# Substitutions in a minibinder against an isochorismatase hydrolase

The surface that the binder covered on its target, an isochorismatase hydrolase from Ktedonobacteria, consisted mainly of two proline-containing loops and a few neighbouring helical residues. All structures and binding outcomes described here were computed from modelled complexes rather than measured.

Target sequence: MSKQTALIVVDVQVALFKVPGRPTYREEELLANIAHLLEQARASGTPVIYIQHQEQAPSSLVPGTRGWRIHPSITPLEGEMIIPKRSPDAFLATTLDEELQARQITHLVITGCRTDFCVDTTCRAAISHGYDVTLVGDAHSTIDRVVLNAEQIVAHHNATLNGFGSPEHTITVKPTSEVAFA

Starting minibinder, 71 residues: MDYGFDFDKLTIEEKAIVSLMYGQGAKRLIRKLLKTEEERKEFIRLAHALAKKYDVPFDITEETLNKKFPR

Predicted complex (target, then binder):
Amino acid sequence: MSKQTALIVVDVQVALFKVPGRPTYREEELLANIAHLLEQARASGTPVIYIQHQEQAPSSLVPGTRGWRIHPSITPLEGEMIIPKRSPDAFLATTLDEELQARQITHLVITGCRTDFCVDTTCRAAISHGYDVTLVGDAHSTIDRVVLNAEQIVAHHNATLNGFGSPEHTITVKPTSEVAFA
Amino acid sequence: MDYGFDFDKLTIEEKAIVSLMYGQGAKRLIRKLLKTEEERKEFIRLAHALAKKYDVPFDITEETLNKKFPR
Repeated sequence: MSKQTALIVVDVQVALFKVPGRPTYREEELLANIAHLLEQARASGTPVIYIQHQEQAPSSLVPGTRGWRIHPSITPLEGEMIIPKRSPDAFLATTLDEELQARQITHLVITGCRTDFCVDTTCRAAISHGYDVTLVGDAHSTIDRVVLNAEQIVAHHNATLNGFGSPEHTITVKPTSEVAFA
Repeated sequence: MDYGFDFDKLTIEEKAIVSLMYGQGAKRLIRKLLKTEEERKEFIRLAHALAKKYDVPFDITEETLNKKFPR
């Protein structure tokens, strides 16, 4: 009933932009759109939650290393929550659901990487956990894959996830320019 | 645009290293490439070379590789 929103920034970390021969699709626009959403969320007092993926060595995502760090163009402010995860699902074995419940959050604005992995999984898991979702259609991205290129993957996910849900909760896809906080 | 190499032309070993860099599975393939001490040393040498060539911040040592893929 009452809509309380959080902005979720999934896995926007240095290593994910350094895949040899596989550039992140529209990287500059992606980072600019996320920075804009951060500015809007902060100005409205909307909670910002970063999800930060981590792996044990050997990996490019080992905690404390350069690759694991949140991308410098979207550095968290002091006091903003950073939730570590070890799977594509930002809810699985993390404190995300508990922190959202504690803040009476009912709606998630989801951004980040990768469209076809952690973003996909987290959007769908959020519905199962009882949240409504706005997926920001130009604020998630990925790399080229074997069957589909990154542009096709982004477009496919935007089309497929728009309207995805249960009888009570839905994913809506909107561009950055149409996302409103408060 | 060409970003410096063609992923589809990587050797089996190089593909395994890239998979490990980003946590994308392939443990069974990787394990098959690490059966001997010489194979493990070569894997690490190639991993450091690939990481240096493409400025990938990849944390790998003999200790961490052996812990993840014990003999």

The first target loop ran from Lys18 to Pro23, and the second included Ala57 to Ser60, with Arg66 in a helix beyond it. Each variant was built on and compared with the best design so far, called the working design, and its substitutions were carried forward only where stated.

## 1. F58M/D59I

F58M/D59I amounted to a large predicted loss for binding. In the binder's loop, Phe58 had rested against target Pro58 and Ser59, while Asp59 had hydrogen-bonded to that serine, backbone to backbone. The variant could not be placed reliably on the target, and neither substitution could be blamed separately.

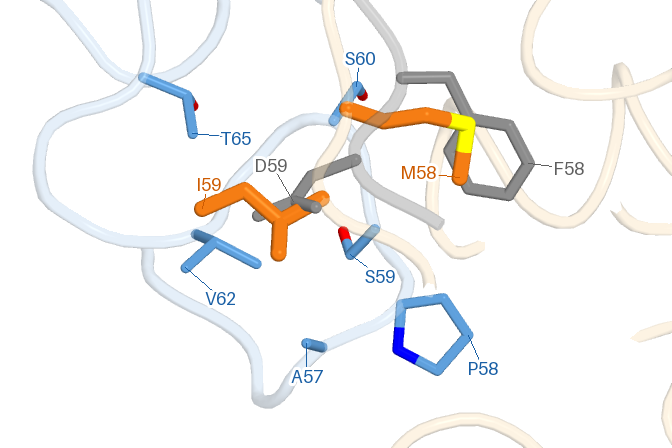
F58M/D59I near target Pro58, Ser59 and Ser60, with old side chains in gray, new ones in orange and target residues in blue. Here and below, any dashes link polar atoms that lie close in one sampled model; only those that persist from model to model count as bonds in the text.

## 2. V56E

The V56E variant was expected to bind more weakly than the working design. Binder Val56, a loop residue, had lain against target Pro20. Glutamate instead formed a salt bridge with target Lys18 and a hydrogen bond to Ser60, but the binder shifted, and its Asp55 lost salt bridges to target Lys18 and Arg66. The new charge seemingly displaced more useful interactions than it supplied.

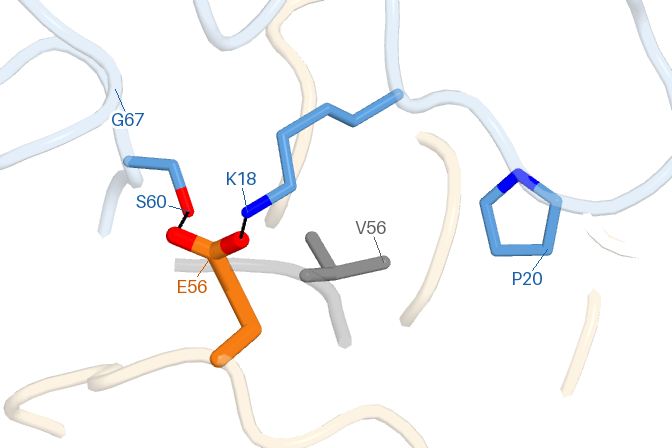
V56E beside target Lys18, Pro20 and Ser60.

## 3. F7Y/I60L

In the models, F7Y/I60L appeared to boost binding, and it became the working design. Both binder loop positions kept their partners, Tyr7 against target Arg22 and Leu60 against target Pro58. Binder Leu10 now reached target Pro20, although binder Asp59 lost its backbone bond to target Ser59. These modest rearrangements did not reveal which substitution helped.

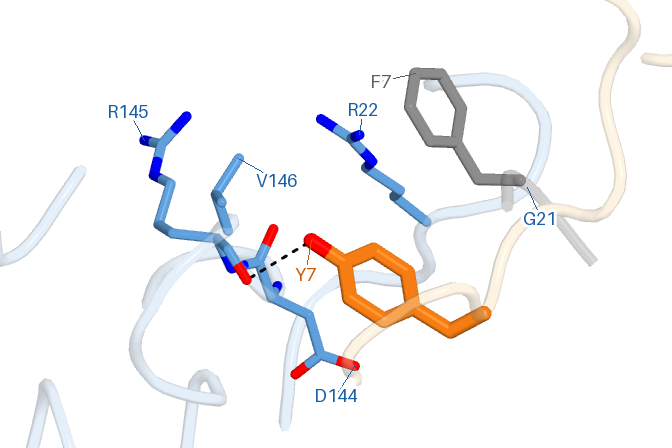
F7Y near target Gly21 and Arg22, with the old binder superimposed on the new pose.

## 4. Y7V/Y54N

Y7V/Y54N was predicted to leave a poorer binder. Binder Val7 touched target Asp144 and Arg145 instead of Arg22, and binder Leu10 lost contact with target Pro20. In the binder's third helix, Asn54 still met that proline, as tyrosine had. Removing either aromatic ring could have loosened the cover over the first target loop.

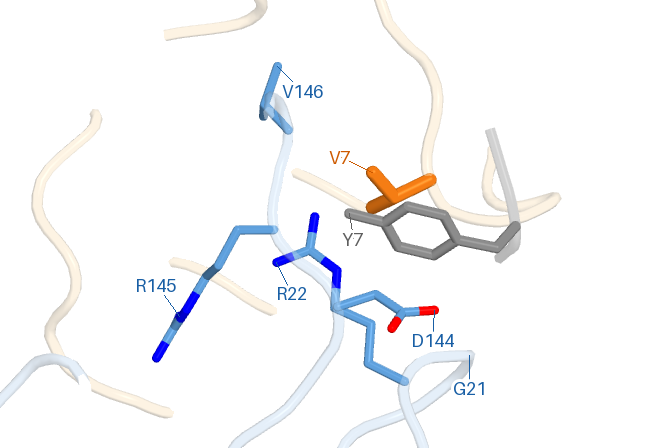
Y7V among target Arg22, Asp144 and Arg145.

## 5. L50D

The computed effect of L50D on binding was a large reduction. Leu50, in the binder's third helix, had packed against target Pro20, and with aspartate no dependable complex emerged. A carboxylate is costly to strip of water and gains little from a proline ring, so it probably disrupted this nonpolar contact or the helix's own packing.

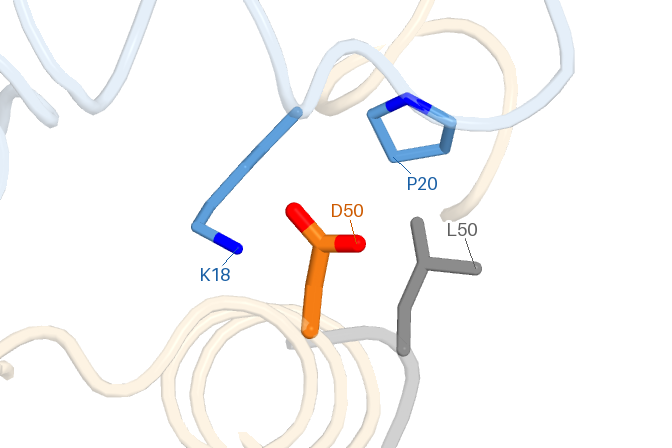
L50D near target Lys18 and Pro20, with the variant superimposed on the earlier design's pose.

## 6. V56T

V56T was a predicted gain for binding and was carried forward. Binder Val56 had only packed against target Lys18 and Pro20. Threonine kept the proline contact and hydrogen-bonded to the lysine's backbone, while the backbone of binder Pro57 gained a bond to target Ser60. Threonine is close to valine in shape, so it plausibly supplied a polar partner without glutamate's length or charge.

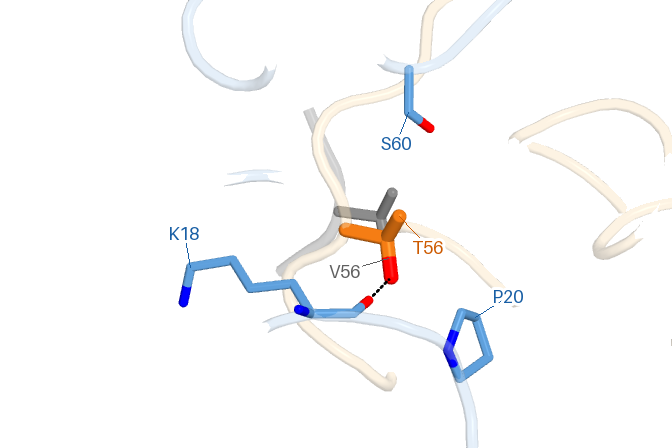
V56T beside target Lys18, Pro20 and Ser60.

## 7. Y7L/T56V

The Y7L/T56V variant was expected to bind far more weakly than the working design. Binder Tyr7 had by now settled against target Gly21, with a hydrogen bond between their backbones, and against Arg22; leucine retained only the arginine contact. Binder Val56 gave up the bond to target Lys18. Reversing the previous gain probably explained some of the decline, and losing the ring may have added to it.

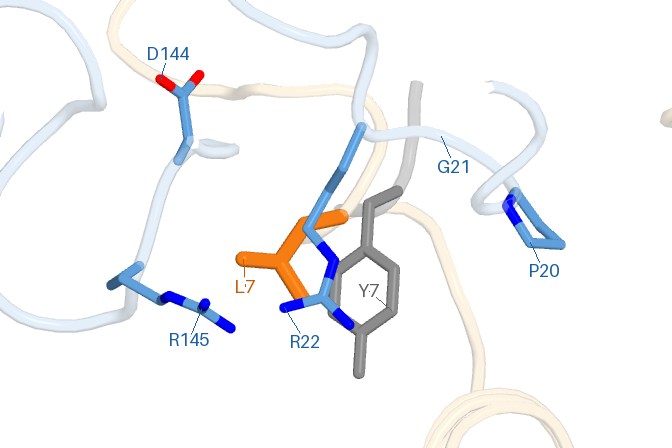
Y7L near target Gly21 and Arg22.

## 8. Y22F/Q24D

Y22F/Q24D appeared neutral in the predictions and was not retained. Tyr22, in the binder's first helix, had hydrogen-bonded to the backbone of target Ala15 and Lys18. Phenylalanine lost those bonds but preserved the packing against target Ala15, Leu16, Val19 and Ser60. In the following binder loop, Gln24 had only grazed target Arg145, and aspartate found no lasting partner. The ring at position 22 therefore seemed more important than its hydroxyl.

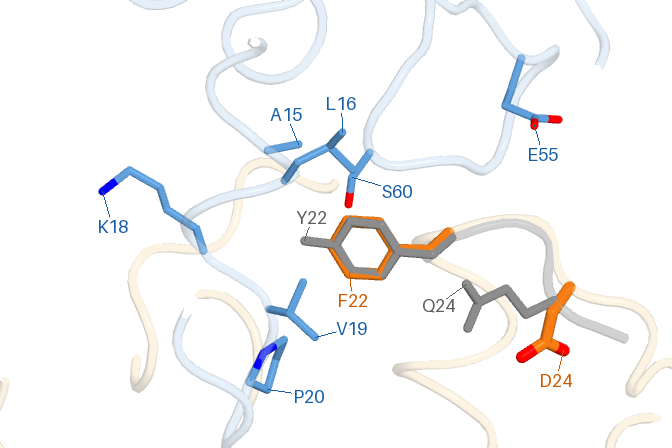
Y22F/Q24D near target Ala15, Leu16, Lys18 and Val19.

## 9. Y22L/Q24H

Y22L/Q24H was predicted to leave a much poorer binder. Of the tyrosine's partners, binder Leu22 kept only target Val19, while binder His24 packed against target Phe117. Binder Tyr7 also lost its backbone bond to target Gly21. Comparison with phenylalanine suggested that leucine was too small to fill the site, although histidine may have contributed.

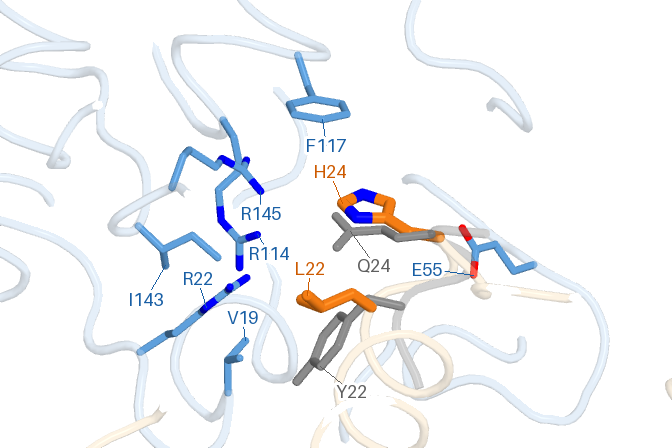
Y22L/Q24H near target Val19, Phe117 and Arg145.

## 10. G23R/L50I

The modelled effect of G23R/L50I on binding was a steep reduction. Binder Gly23, just beyond the first helix, had brushed target Glu55, and binder Leu50 had met target Pro20. The variant had no trustworthy placement. Arginine may have lacked room or restricted a turn that needed glycine, while isoleucine's branching may have altered the helix packing.

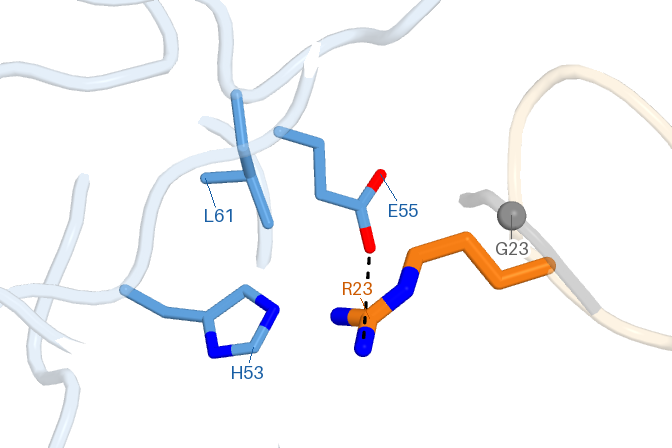
G23R near target His53, Glu55 and Leu61.

## 11. L10F/L60I

L10F/L60I represented a predicted gain for binding and became the working design. Binder Leu10, in a loop, had scarcely reached target Pro20, whereas phenylalanine packed against it. The restored binder Ile60 still touched target Pro58, and binder Asp59 recovered its backbone bond to target Ser59 and met Val62. Aromatic faces pair well with proline rings, making Phe10 a plausible contributor, but it was not tested alone.

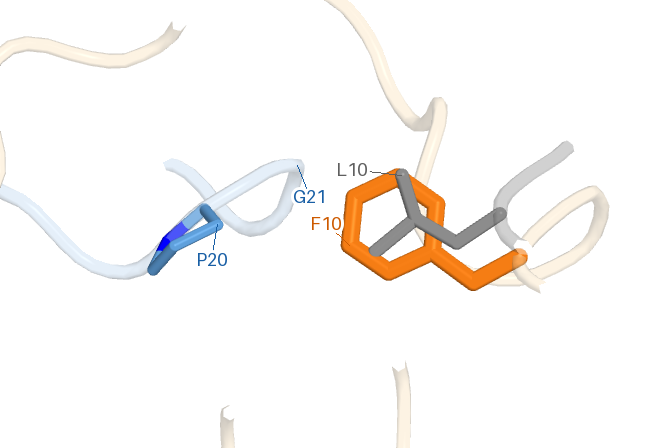
L10F beside target Pro20 and Gly21.

## 12. F5Y/L20I

The F5Y/L20I variant was expected to bind about as tightly as the working design, which remained unchanged. Binder Tyr5, in the N-terminal loop, lay against target Pro23 as phenylalanine had, and binder Ile20, in the first helix, took over leucine's contact with target Pro58. Both sites apparently tolerated close chemical relatives.

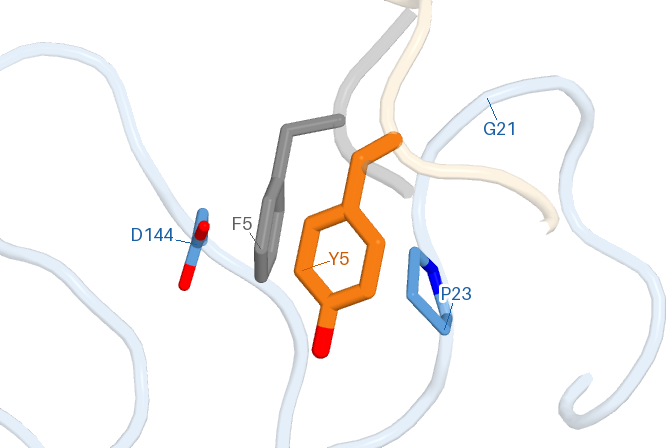
F5Y near target Gly21, Pro23 and Asp144.

## 13. D59L/L65W

In the models, D59L/L65W appeared to compromise binding severely. Binder Leu59 kept aspartate's contacts with target Ser59 and Val62 and added Ala57. In the binder's fourth helix, Leu65 had only skimmed target Pro58, and tryptophan made no consistent contact. The interface did little to explain so large a decline; strain within the binder was one possibility.

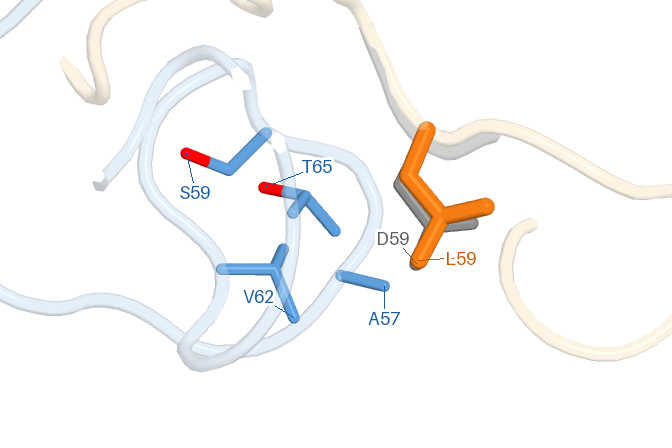
D59L near target Ala57, Ser59 and Val62.

## 14. F10L/F58L

F10L/F58L was predicted to leave a far poorer binder. Binder Leu10 lost phenylalanine's contact with target Pro20. Binder Leu58 left target Pro58 for Ser59 and Ser60, forming a backbone bond with the former. Each substitution thus took an aromatic ring away from a proline, and the new bond apparently could not compensate.

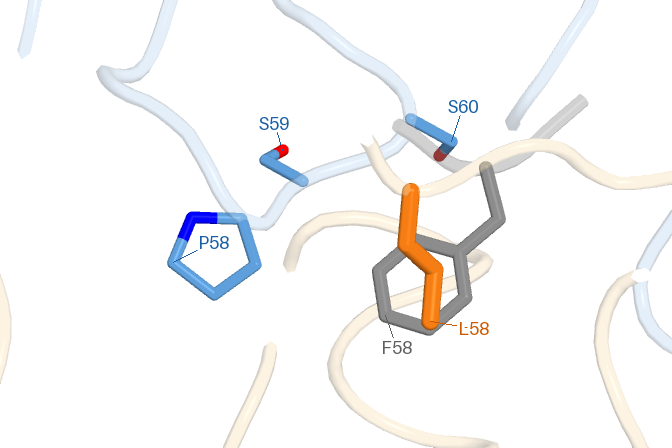
F58L beside target Pro58, Ser59 and Ser60.

## 15. T56V/P57A

The computed effect of T56V/P57A on binding was a large reduction. Binder Val56 again lacked the hydrogen bond to target Lys18. The adjacent binder Pro57 had packed against target Lys18, Arg66 and Gly67 and bonded through its backbone to Ser60; alanine kept only the Arg66 contact. Besides offering less surface, alanine may have made the loop more flexible, though its share of the loss was not isolated.

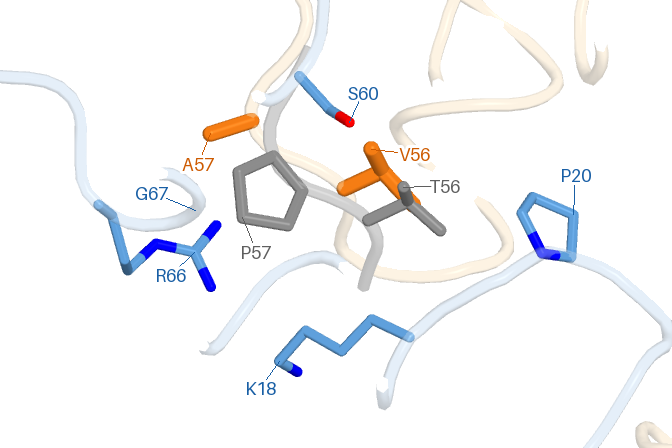
T56V/P57A among target Lys18, Pro20, Ser60, Arg66 and Gly67.

## 16. L20I/D59W

L20I/D59W amounted to a heavy predicted loss for binding. Binder Ile20 still met target Pro58, but binder Trp59 kept neither aspartate's backbone bond to target Ser59 nor its contact with Val62. Binder Pro57 also lost its bond to target Ser60. Since L20I had been tolerated alongside F5Y, tryptophan was the likelier cause.

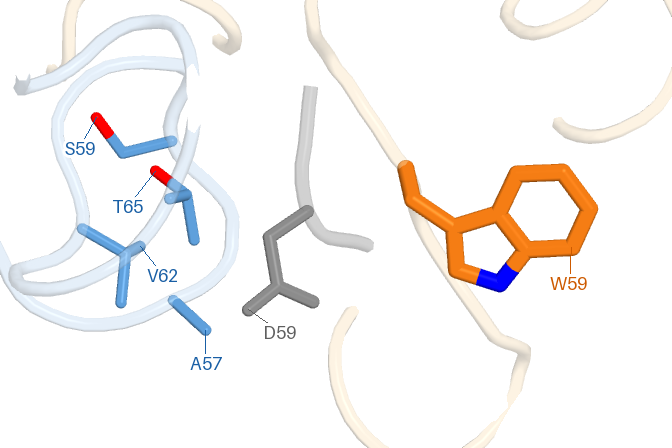
D59W near target Ala57, Ser59 and Val62.

## 17. F5R/F58R

The F5R/F58R variant was expected to bind much more weakly than the working design. Binder Arg5 did not hold phenylalanine's contact with target Pro23, and binder Arg58 left target Pro58, only brushing Ser59 and Ser60. Flexible, charged side chains seemed poor replacements for flat rings over prolines, although the two effects could not be separated.

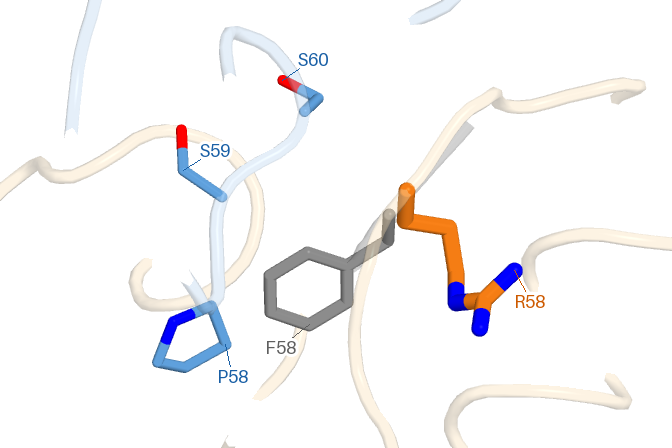
F58R beside target Pro58, Ser59 and Ser60.

## 18. L50W/T64A

L50W/T64A appeared to compromise predicted binding severely. Binder Leu50 had packed against target Pro20, and binder Thr64, in the fourth helix, against target Ala57. No reliable arrangement of the variant on the target was found. Together with the aspartate and isoleucine variants, this suggested a strict fit at position 50, though T64A may also have mattered.

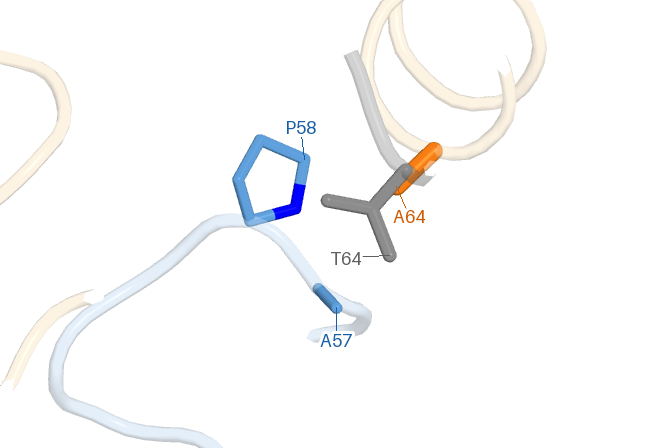
T64A near target Ala57 and Pro58.

## The final design

The best design overall was variant 11, which differed from the start by F7Y/L10F/V56T, position 60 having returned to isoleucine. It was predicted to bind far better than the starting design, with a confidently modelled interface.

Final sequence: MDYGFDYDKFTIEEKAIVSLMYGQGAKRLIRKLLKTEEERKEFIRLAHALAKKYDTPFDITEETLNKKFPR

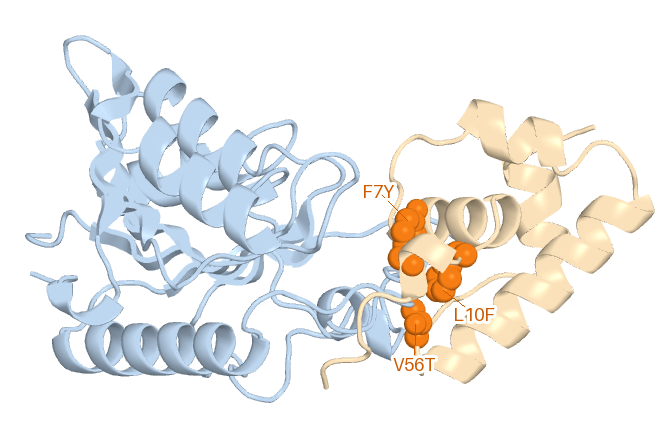
The final complex, with the target in pale blue, the binder in pale orange and side chains that differ from the start as orange spheres.

## What the target wants from a binder

The predictions favored nonpolar cover for the target's prolines. Target Pro20 was central, surrounded by binder residues including Phe10, Leu50, Tyr54 and Thr56. Aromatic rings were also favored at binder position 5 against target Pro23, position 58 against target Pro58, position 7 along target Gly21 and Arg22, and position 22 against target Ala15, Leu16 and Val19. Either phenylalanine or tyrosine appeared acceptable at positions 5 and 22.

The binder loop spanning positions 55 to 59 supplied much of the polar recognition. There the models favored Asp55 paired with target Lys18 and Arg66, a small hydroxyl-bearing Thr56 bonded to the target backbone, and Pro57 and Asp59 with their own backbones bonded to target Ser60 and Ser59.

The clearest substitutions to avoid, each tested alone, were acidic residues at binder positions 50 and 56, beside target Pro20. Paired variants argued less directly against exchanging the interface rings for aliphatic or charged side chains, placing large hydrophobic residues at position 59, or replacing binder Gly23, Leu50 or Pro57.